Student: The target is a DUF7674 family protein from Burkholderiales: MMEEVHTIFLNNLTRIQAIHQAKVAAVQYWGDDIPLTVLFAELGRAIVSEFEKFSHEERAYVFDVVEQGMNSSDAVLSTAVATGLLEAISAKISKDPNLDRKLDSQLGTVSKKYLNDWSNWHTSK

The starting design is an 88-residue minibinder: MSDDFDFEALLNDKDVEKAMEKLRDYLLENDDDLDFLVELVKFFEKLIVPAYIGAGPNESSKEKHFLYVQLRKVAVEVAKEKKDKKKQ

Where do they meet?

Tutor: Binder helices 3 and 4 cover a site that runs from the target's Tyr29 and Trp30, past a loop bearing Asp33 and Pro35, across Thr37, Thr79 and Thr83, to an aromatic patch around Trp121. All structures and binding changes here are computed, not measured in a lab.

Student: What does Y52R do to target engagement?

Tutor: It probably strengthens it. On helix 3, Tyr52 lies against the target's Thr79, Ala82 and Tyr114. Arginine hydrogen-bonds to target Ser78 and Thr79, so a flexible donor seems to suit these polar residues. This design becomes the parent, on which further substitutions are made.

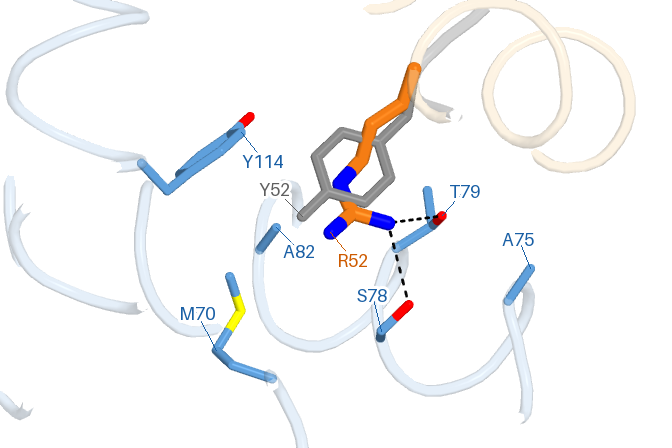
Y52R near target Ser78, Thr79 and Tyr114, with the old side chain gray, the new one orange and target residues blue. Each close-up shows one of several predicted models, with close polar atoms joined by dashes; a bond that most other predictions lack is treated as absent in the text.

Student: Would E63D outcompete the parent?

Tutor: Plausibly not; they look evenly matched. This helix 4 position still touches target Trp121 and gains a salt bridge to target Lys125, to no evident benefit. In a tie, the parent stays.

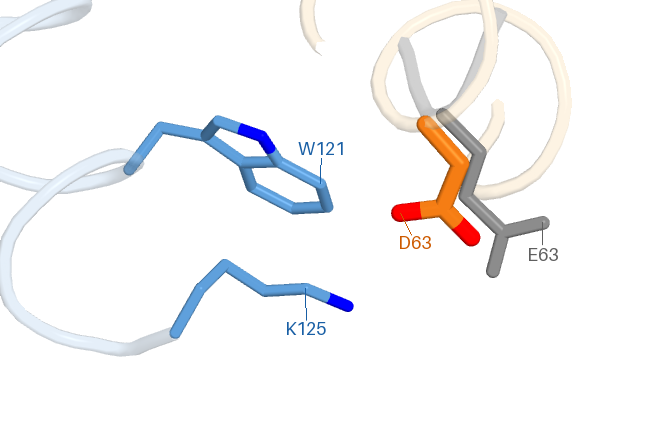
E63D beside target Trp121 and Lys125.

Student: E45R: keep or toss?

Tutor: Toss; predicted binding is far worse. Glu45, on helix 3, hydrogen-bonds to the target's Leu36 and Thr37 backbone and the Thr37 side chain. Arginine loses these bonds and touches target Val76 instead. The start of a target helix here likely wants a hydrogen-bond acceptor.

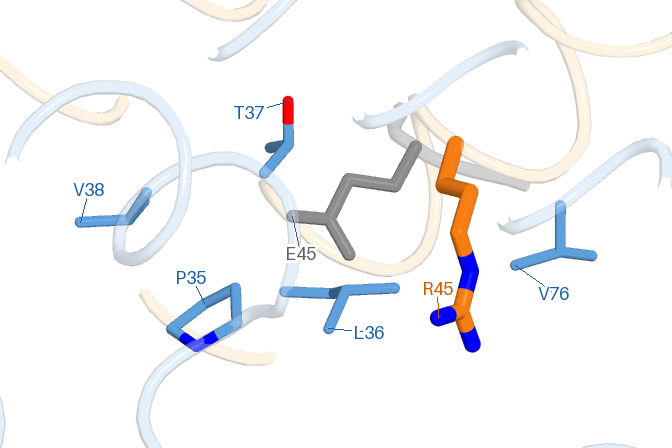
E45R with target Pro35, Leu36, Thr37 and Val76.

Student: What should I expect from E45G?

Tutor: Probably much weaker engagement. Glycine makes no lasting contact with the target. Since it adds neither bulk nor positive charge, the likely problem common to both substitutions is losing glutamate's hydrogen bonds.

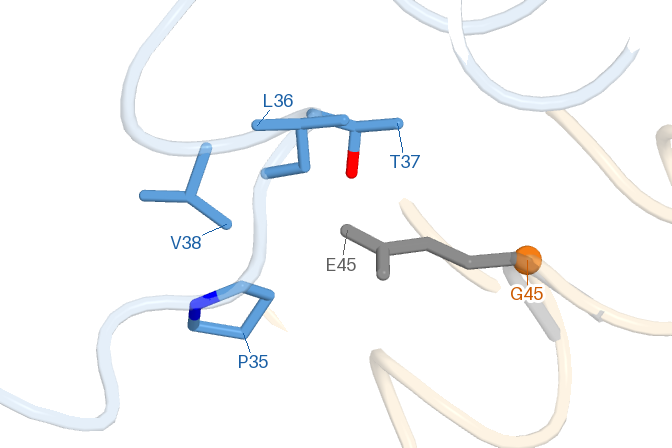
E45G with target Pro35, Leu36 and Thr37.

Student: Would D84N beat the parent?

Tutor: Plausibly not; they look level. Both residues hydrogen-bond from helix 4 to target Tyr29, so the charge appears dispensable.

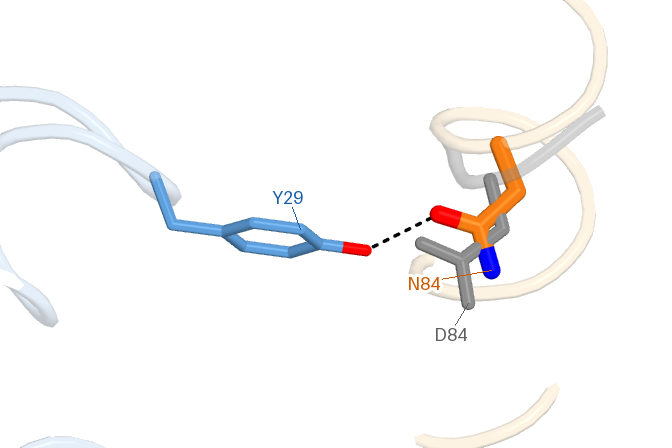
D84N beside target Tyr29.

Student: K42N with R52D: keep or toss?

Tutor: Toss; modelled binding falls sharply. On helix 3, Asn42 loses lysine's salt bridge and backbone hydrogen bond to target Asp33. Asp52 bonds to target Thr79 but no longer to Ser78. The binder's Glu45 also loses its bond to target Leu36. Either substitution, or both, could be responsible.

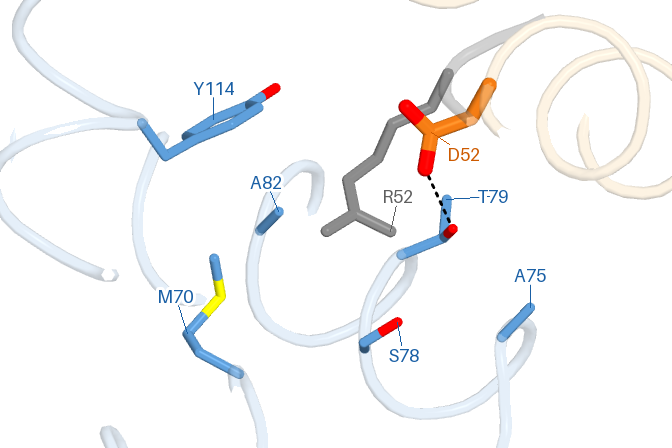
R52D near target Ser78, Thr79 and Tyr114.

Student: Predict the consequence of F66W with K80I.

Tutor: Probably far weaker engagement. Both sit on helix 4. Trp66 retains phenylalanine's contacts with target Trp118, Trp121 and His122, adding a hydrogen bond to the histidine. Ile80 gives up lysine's contact with target Trp30 and salt bridge to target Glu42. Those losses or the larger ring may hurt, but this design cannot separate them.

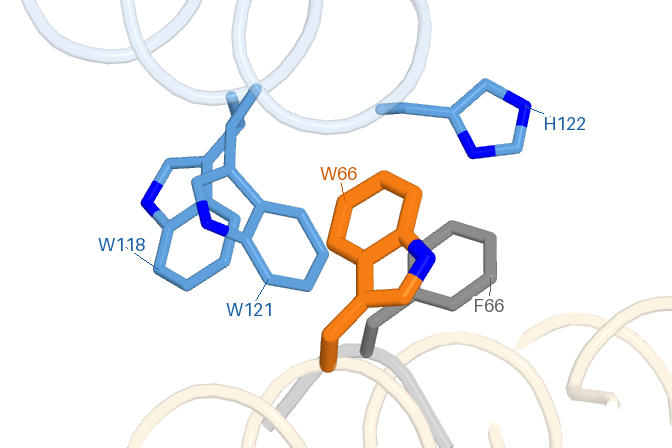
F66W among target Trp118, Trp121 and His122.

Student: Would K42N with K62F outcompete the parent?

Tutor: No, plausibly it would lose. On helix 4, Phe62 reaches target Asp117 and Trp118 as well as Trp121, which lysine already touches. But Asn42 again lets go of target Asp33, and binder Glu45 again loses its bond to target Leu36. The repetition casts suspicion on K42N without isolating it.

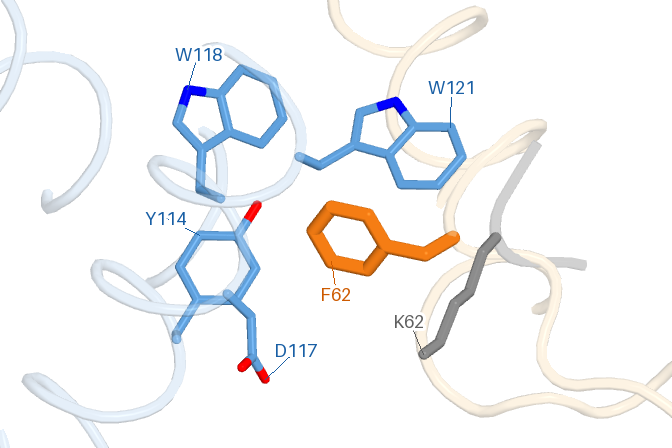
K62F near target Asp117, Trp118 and Trp121.

Student: Is I48T one to keep or toss?

Tutor: Either; predicted binding is unaffected, so the parent stays. Both side chains only graze target Thr79 and Thr83 from helix 3, so there seems little to lose.

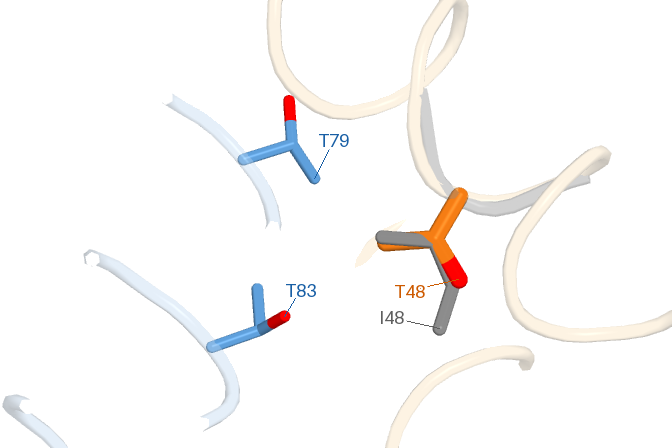
I48T beside target Thr79 and Thr83.

Student: How does K80R affect engagement?

Tutor: Probably no change. Arginine rests on target Tyr29 instead of Trp30, but preserves the salt bridge to target Glu42 and remains near the like-charged target Arg45. Either positive side chain seems to serve.

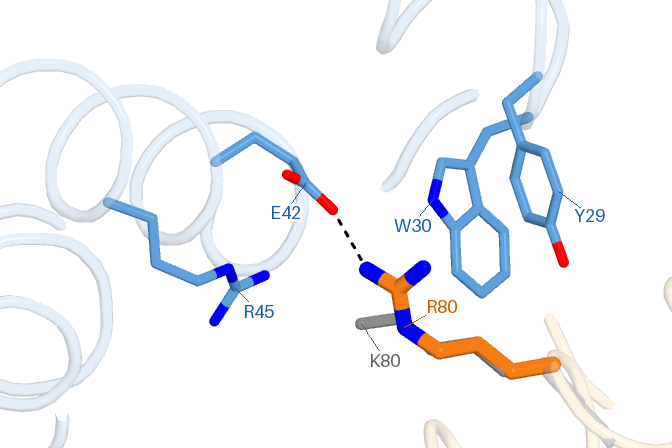
K80R with target Tyr29, Trp30, Glu42 and Arg45.

Student: Would E59Y win against the parent?

Tutor: Plausibly not; expect a tie. Glu59, on helix 4, touches and hydrogen-bonds to target Trp121, whereas tyrosine only brushes it. That bond apparently contributes little.

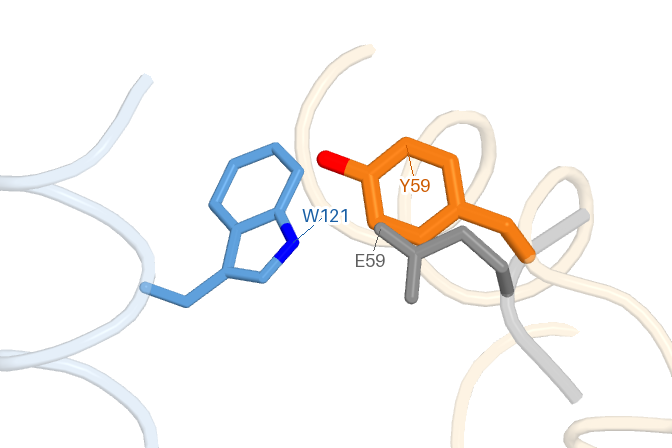
E59Y beside target Trp121.

Student: F66Y: keep or toss, binding-wise?

Tutor: Either; computed binding is about the same, and Phe66 stays. Tyrosine meets the same three target rings and adds a hydrogen bond to His122. Tryptophan makes that bond too, and neither design improves, so ring packing may be what counts.

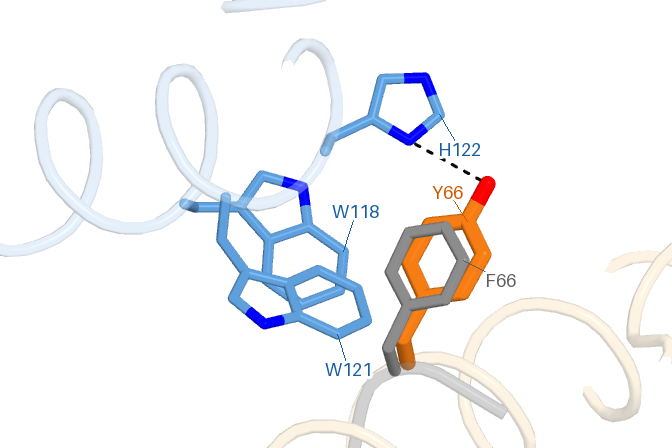
F66Y among target Trp118, Trp121 and His122.

Student: What follows from R72K with A79R?

Tutor: Probably unchanged engagement. On helix 4, Arg72 hydrogen-bonds to target Thr37 and Thr83, while lysine holds only Thr37. Further along, Arg79 keeps alanine's contact with target Trp30 and adds a bond to its backbone. Binder Lys80 loses target Trp30 and Glu42, which suggests those losses alone don't explain the drop with F66W and K80I.

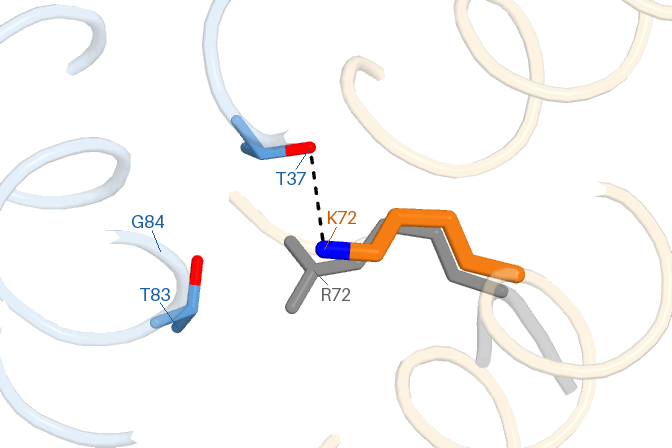
R72K near target Thr37, Thr83 and Gly84.

Student: Would H65M with V69T outcompete the parent?

Tutor: Plausibly not; they look comparable. On helix 4, Met65 lies against target Tyr114 and Trp118 as histidine does. Thr69 keeps valine's contact with target Thr83 but loses Trp118. Enough packing seems to survive.

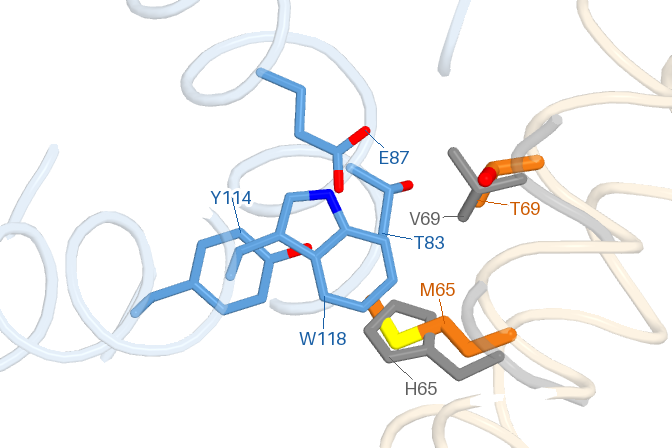
H65M and V69T with target Thr83, Tyr114 and Trp118.

Student: And R72K alone, keep or toss?

Tutor: Either; expected binding holds steady, and the parent stays. The bonds to target Thr83 disappear again, so A79R isn't needed to offset them. Binder Lys73 gains a salt bridge to target Glu87, which might compensate.

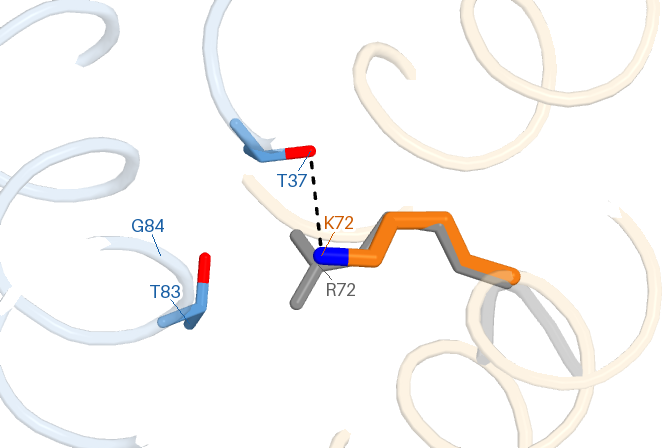
R72K beside target Thr37 and Thr83.

Student: Predict the effect of K62R with A79Y.

Tutor: Probably stronger engagement, and this becomes the parent. Arg62 touches target Trp121 just as lysine does, while Tyr79 spans target Tyr29 and Trp30, where alanine meets only Trp30. Broader aromatic packing is an appealing explanation, but neither substitution appears alone, so the credit belongs to the pair.

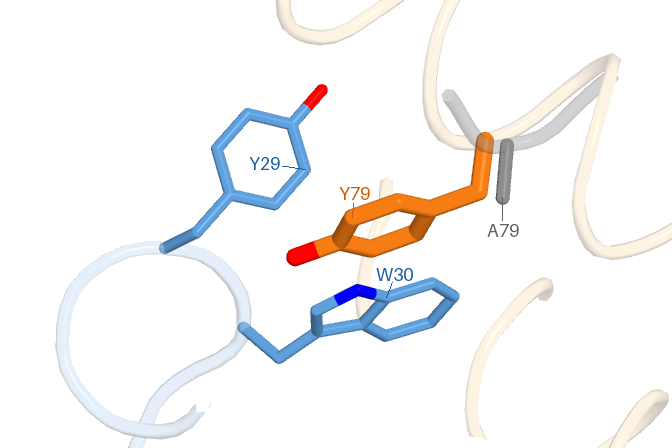
A79Y beside target Tyr29 and Trp30.

Student: Would V69N with R72Q outcompete this parent?

Tutor: Plausibly not; they look evenly matched. Asn69 trades contact with target Thr83 for a hydrogen bond to target Glu87. Gln72 loses arginine's bonds and only skims target Thr37, while binder Lys73 again pairs with Glu87. The gains may balance the losses, or these contacts may matter little.

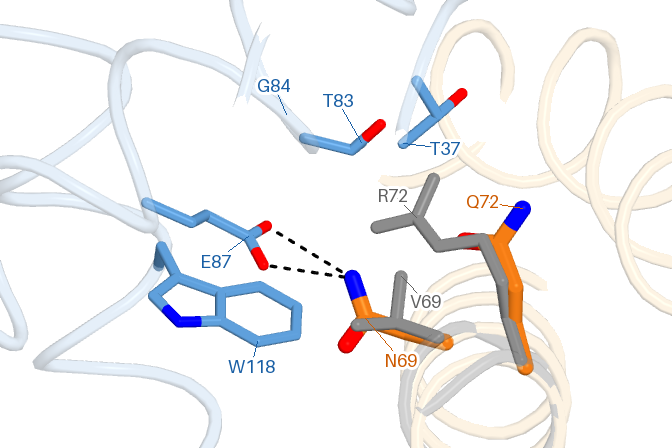
V69N and R72Q with target Thr37, Thr83, Glu87 and Trp118.

Student: Which design is best overall?

Tutor: The one carrying Y52R, K62R and A79Y, predicted to bind better than the start and with a confidently modelled interface: MSDDFDFEALLNDKDVEKAMEKLRDYLLENDDDLDFLVELVKFFEKLIVPARIGAGPNESSREKHFLYVQLRKVAVEVYKEKKDKKKQ

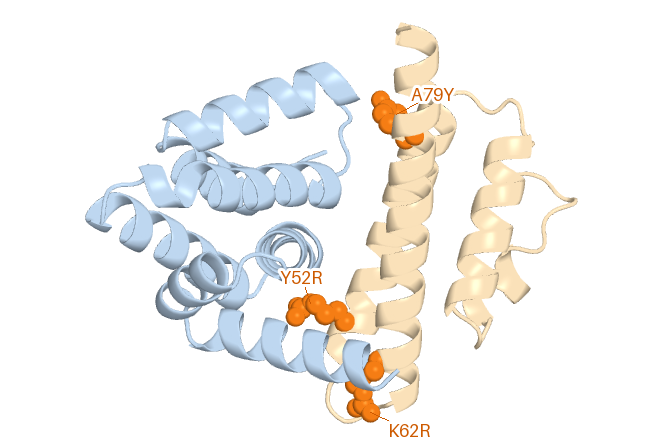
The final complex, with the target pale blue, the binder pale orange and the side chains from Y52R, K62R and A79Y as orange spheres.

Student: So what does this target want from a binder?

Tutor: On helix 3, the predictions favor glutamate at 45 to accept hydrogen bonds from target Leu36 and Thr37, arginine at 52 for target Ser78 and Thr79, and probably lysine at 42 opposite target Asp33. On helix 4, they favor Tyr79 and Arg62 together, against the target's aromatic residues at either end of the site. Phenylalanine or tyrosine serves at 66, and lysine or arginine at 80.

Binder positions 48, 59, 63, 65, 69, 72 and 84 tolerate the substitutions tried, and an extra polar contact doesn't guarantee a gain. The predictions argue most clearly against replacing Glu45. They also disfavor K42N paired with R52D or K62F, and F66W paired with K80I.